The target is an EfeO-type cupredoxin-like domain-containing protein from Pseudomonadota.

Target sequence: MKKILFTILLVSLGISSKALAQKNQENNLNNEFTIQIKDHKFIPDKIEAKANQPLKLVIENLDNTIEEFESDDLKKEKLIGSGKKIILNIQPLKAGEYKFYGDFHQKTAQGKIIIK

Starting nanobody, numbered sequentially along the chain: EVQLVESGGGVVQPGGSLRLSCAASGFTVGSDRLYWYRQAAGIERELIASISSDGDIFYVDSVKGRFTISRDNSENTMYLQMNSLRAEDTGLYYCAKKKRRGGDLVDGPGANAYWGQGTLVTVSS

Predicted complex (target, then binder):
Amino acid sequence: MKKILFTILLVSLGISSKALAQKNQENNLNNEFTIQIKDHKFIPDKIEAKANQPLKLVIENLDNTIEEFESDDLKKEKLIGSGKKIILNIQPLKAGEYKFYGDFHQKTAQGKIIIK
Amino acid sequence: EVQLVESGGGVVQPGGSLRLSCAASGFTVGSDRLYWYRQAAGIERELIASISSDGDIFYVDSVKGRFTISRDNSENTMYLQMNSLRAEDTGLYYCAKKKRRGGDLVDGPGANAYWGQGTLVTVSS
Repeated sequence: MKKILFTILLVSLGISSKALAQKNQENNLNNEFTIQIKDHKFIPDKIEAKANQPLKLVIENLDNTIEEFESDDLKKEKLIGSGKKIILNIQPLKAGEYKFYGDFHQKTAQGKIIIK
Repeated sequence: EVQLVESGGGVVQPGGSLRLSCAASGFTVGSDRLYWYRQAAGIERELIASISSDGDIFYVDSVKGRFTISRDNSENTMYLQMNSLRAEDTGLYYCAKKKRRGGDLVDGPGANAYWGQGTLVTVSS
């Protein structure tokens, strides 16, 4: 019982920040990244991606509250329900800095994408 | 000047239907994301539905399949069709639009939004 519950809780809470960083490193070749929303923050809150090729963001909301990935720089605005995941396919970007934030928790949910 | 005016609230029996309207002025419906919120007595306003400028629609689970958000750009009006109404749907219904200034460190559309005055929906047995 305790081992099964412990294992289920770890899996149901998503992946650790170390595992997320390794996943993003492995997916960087394809310009693909996963961002988690936890405790009203984006994790990671900084992403370095490649210029002039498509960018894919997988955004997972691990909080029990609604959130929104919003960016004036990317012209994206997507609501993400509690426990839900979305995929954003972004057309090739020129080198630069592209800010984003969580509209429901703007004080804590801030981030940026650095394109090089 | 941005203004939002809700209408269409009233008293209805459980299982009934109502259609709410949100008449907008000072901006074009369809240029920004618009929201429907409701507030029951003693509870904070809760988001129930949203429609984006490109037509992306969001519902909270408690209203999915019963409520339909829409807009009519020629009338500059957003709508909420509410079917299969329940007692727990009773409350004051607001439409909202975000003030378009990013960079403000305020929580959610409620802290940085234009609101209407609300329209009351009462579902009574």

All structures and binding effects described here are computed, not measured.

## Trial 1: T28N/F58D

T28N/F58D is predicted to make the nanobody bind the target worse. Binder F58, in CDR2, rests against target I66, L79 and G81, while T28 in CDR1 has no lasting contact. The variant cannot be placed reliably on the target. A charged aspartate is a poor match for that nonpolar patch, which makes F58D the likelier cause, though the pair is not separated. The starting design remains the running best.

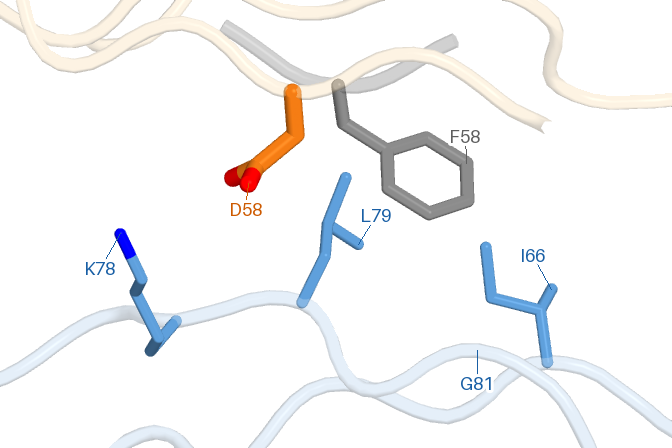
F58D beside target I66, K78, L79 and G81, with the old side chain in gray, the new one in orange and target residues in blue. In every panel, a dashed line is a polar contact in that particular model; only those that persist from model to model count as bonds in the text.

## Trial 2: Y35N/G102S

The Y35N/G102S variant's affinity is estimated to be close to that of the running best. Binder Y35, in CDR1, only grazes target E68, L79 and D103, and asparagine holds none of them. Position 102 in CDR3 has no stable partner either way. Binder D107 comes to lie against target K107, perhaps offsetting the loss of the backbone hydrogen bond from binder G108 to target D103. Neither substitution is kept.

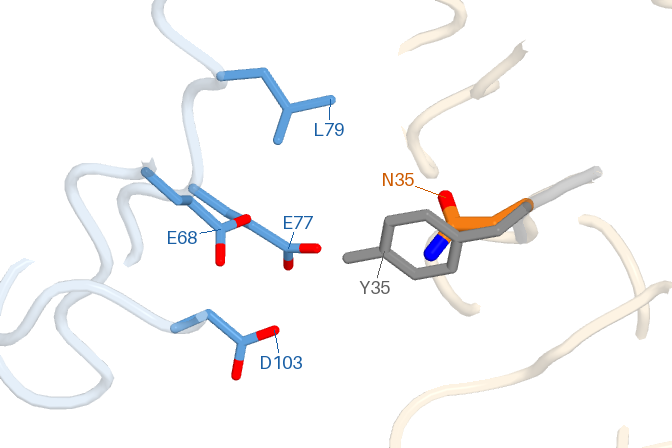
Y35N with target E68, E77, L79 and D103.

## Trial 3: D107A/P109T

With D107A/P109T, predicted affinity stays about the same. In CDR3, D107 gives up its light contact with the target loop from D103 to K107, and P109 its packing against target F104. The nanobody shifts, losing the bond from its G108 to target D103 but forming a salt bridge from its K98 to target E77. That new attraction may compensate, and the running best is unchanged.

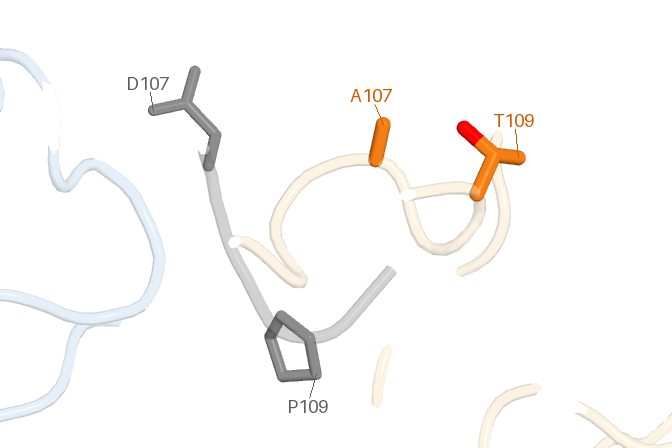
D107A/P109T, with the earlier binder superimposed on the new pose.

## Trial 4: G102R

The G102R variant should bind about as well as the running best, according to the prediction. Like the glycine, this CDR3 arginine finds no steady partner, although binder D107 now leans on target F104 and H105. Extra positive charge seems to offer little unless it reaches one of the target's acidic groups. G102R is not carried forward.

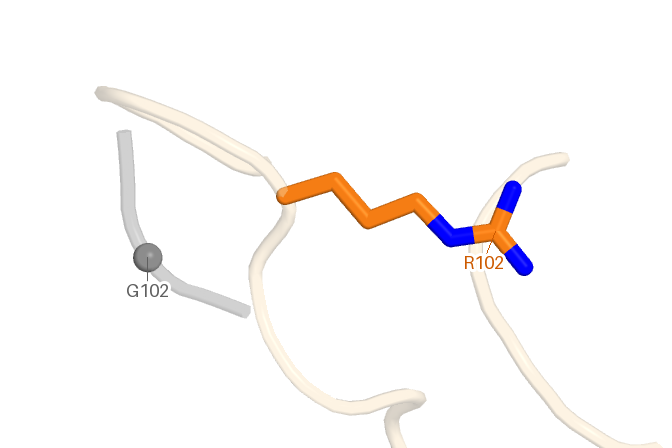
G102R, with the earlier binder overlaid on the new pose.

## Trial 5: Y35F/F58I

Built from the running best, the Y35F/F58I variant is predicted to be the weaker binder. It yields no dependable pose, so its new contacts are unknown. Y35F removes a hydroxyl from a lightly engaged residue, while F58I replaces the ring lying on target I66, L79 and G81 with a smaller, branched group. That patch may need a broad, flat partner as well as a hydrophobic one, though Y35F could contribute. Both are dropped.

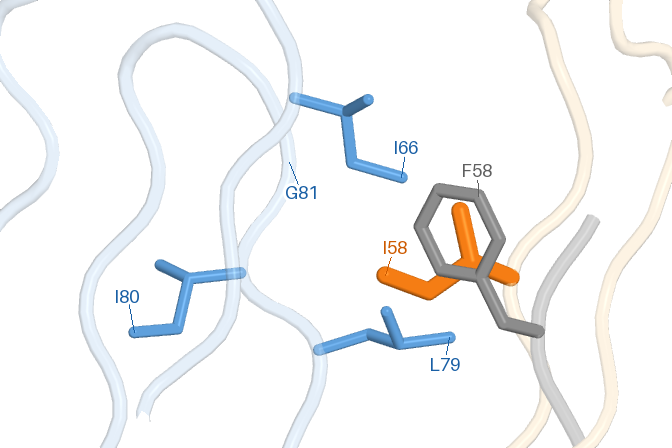
F58I with target I66, L79, I80 and G81.

## Trial 6: G108L

G108L makes no appreciable difference to predicted binding. The backbone hydrogen bond between this CDR3 glycine and target D103 disappears, and leucine makes no lasting contact in its place. As in trials 2 and 3, this particular bond looks dispensable. The running best retains G108.

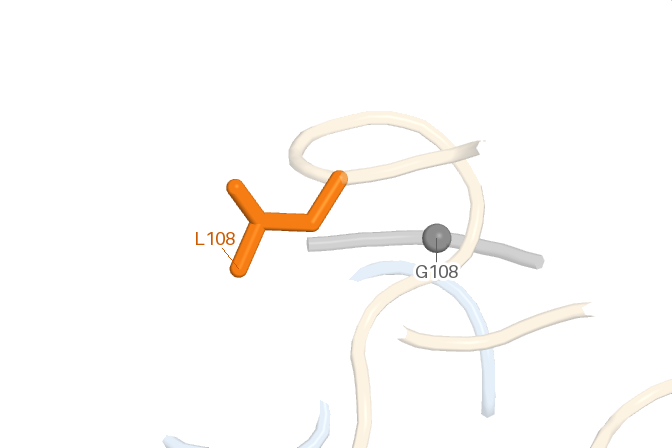
G108L, with the earlier binder superimposed on the new pose.

## Trial 7: S52G/G102S

The S52G/G102S variant's affinity is estimated to be higher than that of the running best. Neither position 52 in CDR2 nor 102 in CDR3 holds the target, before or after. The new contacts appear elsewhere: binder K98 adds salt bridges to target E68 and E77, and binder R101 gains one to target E70.

Adding or removing glycine changes the shapes a backbone can adopt, so the loops may now present their basic residues better to this acidic cluster. Neither substitution is tried alone, so the credit stays with the pair, which enters the running best.

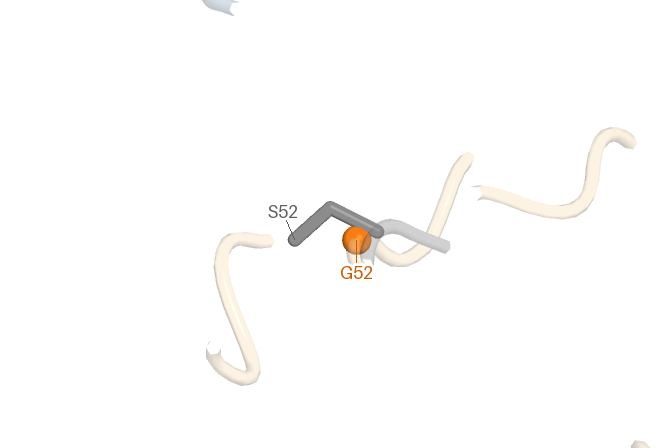
S52G in the binder's CDR2.

## Trial 8: R101M/L105I

With R101M/L105I, affinity is expected to decrease. Binder R101, in CDR3, forms salt bridges with target E70 and D72, and both hydrogen-bonds to and lies against target Y101. Methionine is long but uncharged and keeps none of this. Binder K98 also loses its bridges to target E68, E70 and E77. Isoleucine at binder position 105 still meets target Q106 as leucine does, so the lost charge pairing is the more plausible explanation. The pair is discarded.

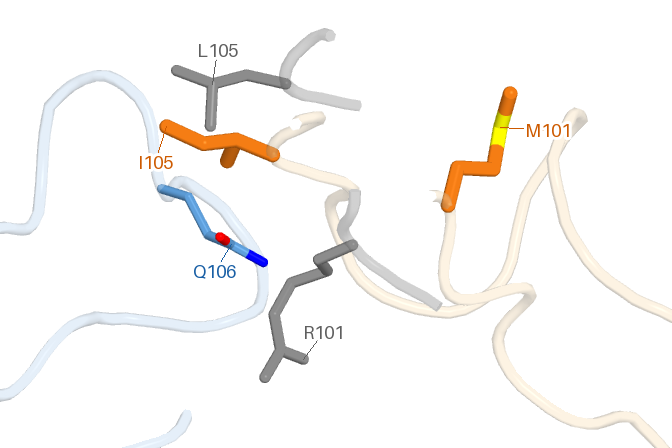
R101M/L105I near target Q106, with the earlier binder overlaid on the new pose.

## Trial 9: F58V

The F58V variant is expected to bind far less tightly than the running best. With the ring that covers target I66, L79 and G81 gone, no trustworthy pose emerges. This substitution isolates position 58 and supports the reading of trials 1 and 5. Valine is nonpolar but probably too short to span the patch, particularly at the target glycine, where a ring can lie close to the backbone. F58 stays.

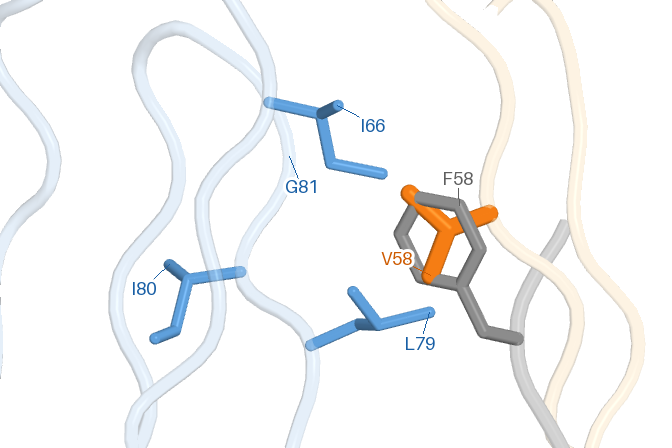
F58V with target I66, L79, I80 and G81.

## Trial 10: L34M/A113S

Made from the running best, the L34M/A113S variant is modelled as the stronger binder. Neither position 34 in CDR1 nor 113 in CDR3 has a stable target contact in either design. However, binder Y35 now packs against target E68, and framework L47 against target L79. Meanwhile binder D107 leaves target F104, and binder G108 loses its backbone bond to target D103.

The substitutions may adjust the nanobody's own packing and so seat it better around target L79. Their separate contributions are unknown, and both are carried forward.

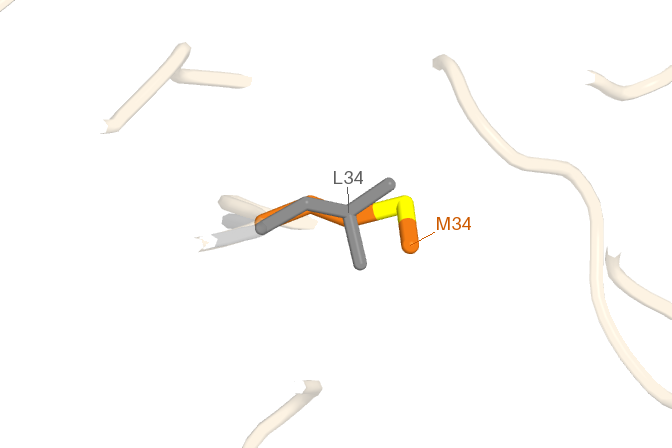
L34M in the binder's CDR1.

## Trial 11: D104I/V106T

D104I/V106T is computed to make the nanobody bind worse. Local contacts in CDR3 hardly change: position 104 still skims target Q106, and position 106 keeps its backbone hydrogen bond to the same residue. Farther away, binder R33 gains a salt bridge to target E68 as binder Y35 stops packing there, and binder D32 comes close to target E77. Repulsion between those two acids could contribute to the loss. The running best stays as it is.

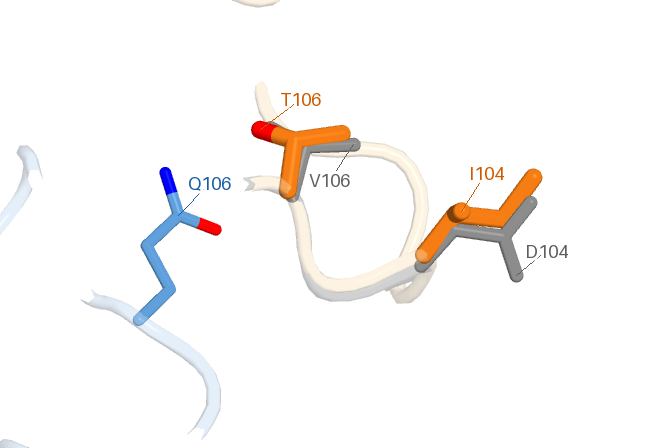
D104I/V106T beside target Q106.

## Trial 12: D54V/R101M

The D54V/R101M variant's affinity is estimated to be far lower than that of the running best. In CDR2, valine cannot maintain the salt bridge from D54 to target K78. In CDR3, methionine gives up the packing of R101 against target Y101. The pose moves, and binder R33 comes off target L79. Removing anchors from two loops at once may explain the size of the drop, though the share of each is unknown. Neither substitution is kept.

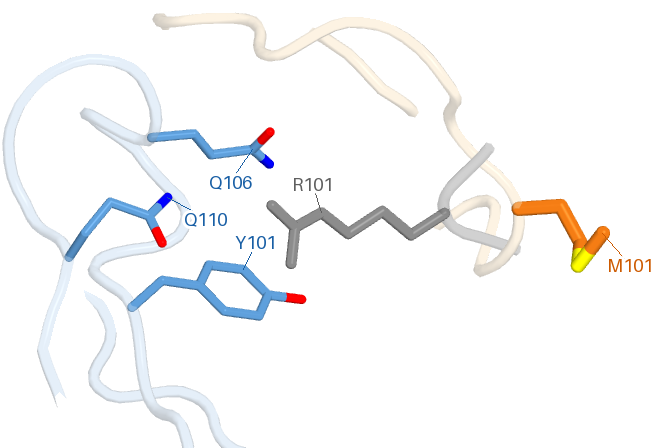
R101M with target Y101, Q106 and Q110.

## Trial 13: D104I

With D104I alone, affinity is predicted to increase. Isoleucine, like aspartate, only brushes target Q106, so new hydrophobic packing does not explain the gain. Binder R33 again acquires a salt bridge to target E68 while binder Y35 loses its packing there. Shedding a negative charge may help the nanobody against a largely acidic site.

Trial 11 starts from the same design and differs only by V106T, which therefore accounts for that loss, at least alongside I104. D104I joins the running best.

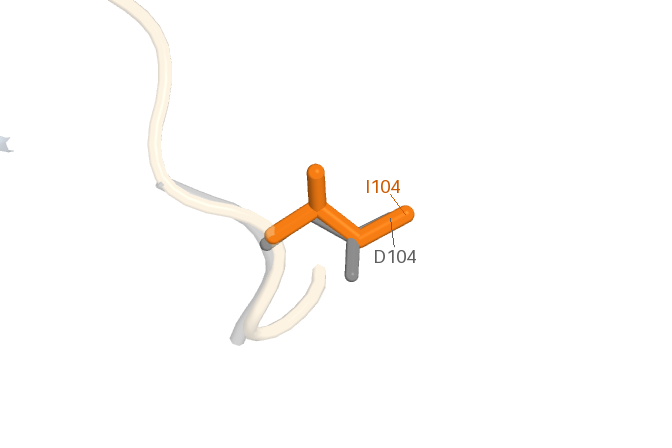
D104I in the binder's CDR3.

## Trial 14: L105E

The L105E variant is predicted to bind much less tightly than the running best. Binder L105 lies against target Q106 and K107, and glutamate preserves this while adding a hydrogen bond to target Q110. The contacts therefore do not explain the result. Possible costs are stripping water from a carboxylate and restoring negative charge to CDR3, with no salt bridge to target K107 in return. L105 is retained.

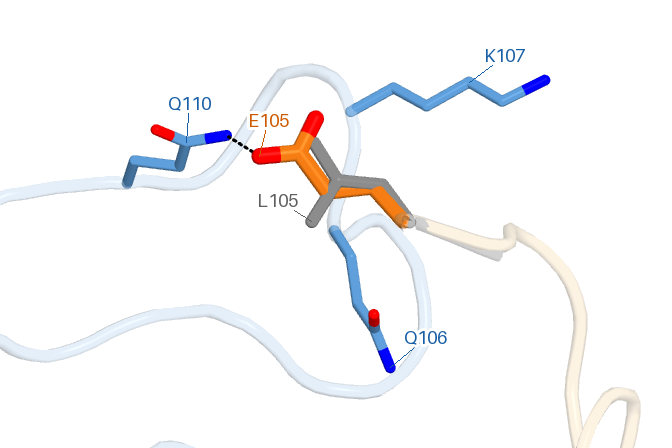
L105E with target Q106, K107 and Q110.

## Trial 15: L105P/S113A

Derived from the running best, the L105P/S113A variant is computed to be the weaker binder. Proline still meets target Q106 and K107, and binder position 113 has no steady contact either way, so the contacts offer no clear cause. Proline may constrain CDR3 unfavorably, or undoing A113S may remove part of the benefit from trial 10. Both substitutions are set aside.

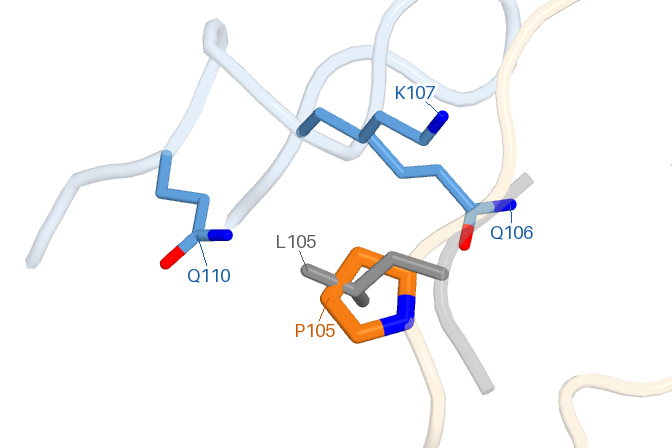
L105P with target Q106, K107 and Q110.

## Trial 16: V29F/D32N

V29F/D32N leaves modelled binding essentially unchanged. Neither CDR1 position engages the target consistently, before or after. Unless the two effects cancel, this suggests that removing an acid does not help everywhere on the nanobody, and that an added ring needs a surface to rest on. The pair is not adopted.

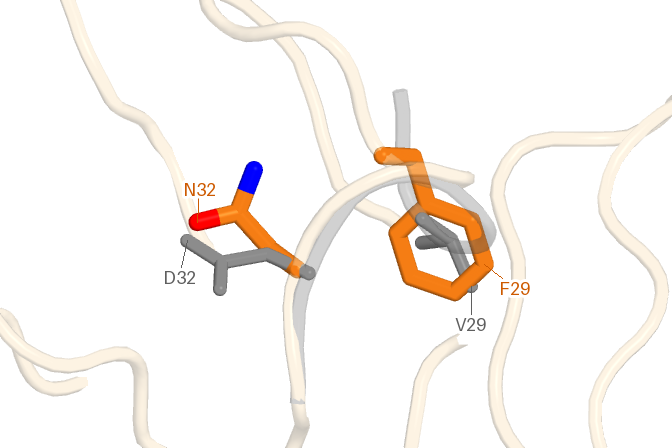
V29F/D32N in the binder's CDR1.

## Trial 17: S50G/G108Y

The S50G/G108Y variant's affinity is estimated to be much lower than that of the running best. Binder G108 by now shares a backbone hydrogen bond with target F104, which tyrosine trades for a glancing contact with target Q106. In CDR2, S50G removes a faint contact with target L79. Binder K98 also stops packing against target D103, and binder R101 loses its hydrogen bond to target Y101.

A bulky ring may distort CDR3, but leucine at 108 is tolerated in trial 6, so size alone is an incomplete explanation. The changed background or S50G may matter. Neither substitution is kept.

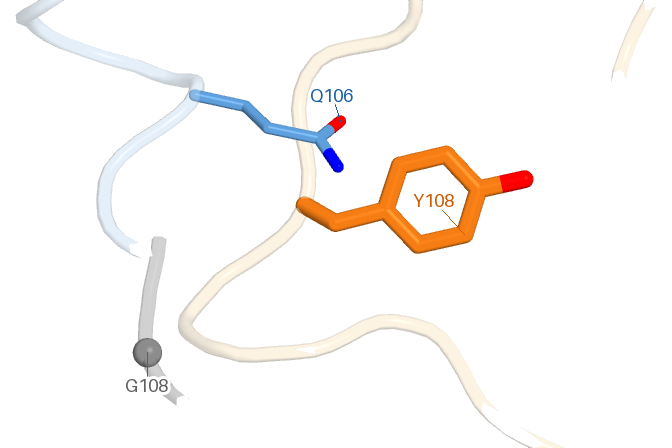
G108Y near target Q106, with the earlier binder superimposed on the new pose.

## Trial 18: V106Q/G110I

With V106Q/G110I, affinity is expected to fall. Binder position 106 keeps its backbone hydrogen bond to target Q106, and position 110 loses only a marginal contact with target F104. These small changes explain little. Isoleucine may resist a CDR3 shape that glycine allows, or position 106 may prefer valine to a polar residue, as trial 11 also suggests. The running best is unchanged.

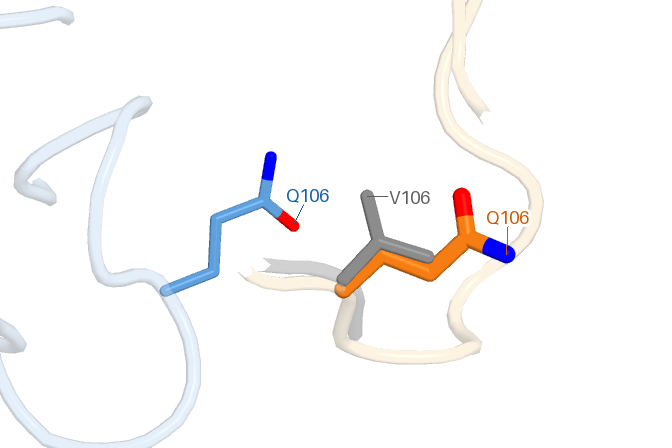
Binder V106Q beside target Q106.

## The final design and what the target wants

The overall best is the design from trial 13, carrying L34M/S52G/G102S/D104I/A113S. It is predicted to bind far better than the start, and its interface is modelled with confidence.

Final sequence: EVQLVESGGGVVQPGGSLRLSCAASGFTVGSDRMYWYRQAAGIERELIASIGSDGDIFYVDSVKGRFTISRDNSENTMYLQMNSLRAEDTGLYYCAKKKRRSGILVDGPGANSYWGQGTLVTVSS

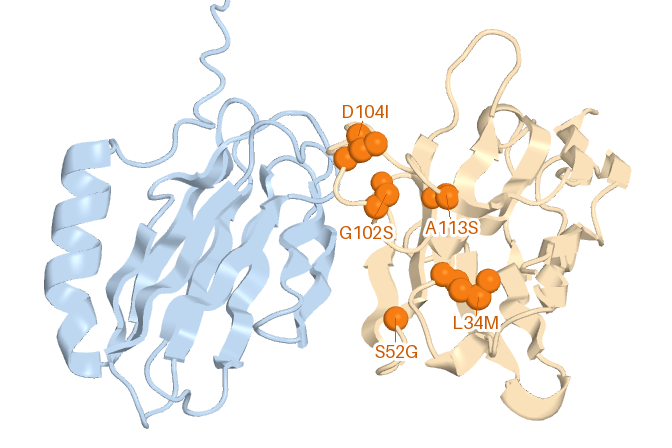
The final complex, with the target in pale blue, the binder in pale orange and side chains that differ from the start as orange spheres.

The predictions favor a broad aromatic side chain at binder position 58, over target I66, L79 and G81, with nonpolar framework L47 alongside on target I66, L79 and F104. They also favor basic residues that reach the target's acids. Binder R33 pairs with target E68 and E77, binder K98 with target E68, E70 and D103, and binder R101 with target D72 while also holding target Y101. Binder acids fit where they meet lysines, as D56 does at target K78 and D61 at target K84. D54, which pairs with target K78 in an earlier design, is prudent to keep. Of these positions, only 54, 58 and 101 are probed by substitution.

Along the target loop from F104 to K107, the predictions favor a CDR3 with leucine at 105 and valine at 106. Binder D107, G108 and P109 add packing and backbone hydrogen bonds there, although all three tolerate change in the starting design. Isoleucine is preferred to aspartate at binder position 104. None of the retained substitutions makes a firm target contact when introduced, so they probably work by positioning other residues or adjusting charge.

The predictions argue against shrinking F58, placing an acid at 105 or making 106 polar. On the less certain evidence of paired substitutions, they also discourage neutralizing R101, putting proline at 105, and adding bulk at G108 or G110 in the final design.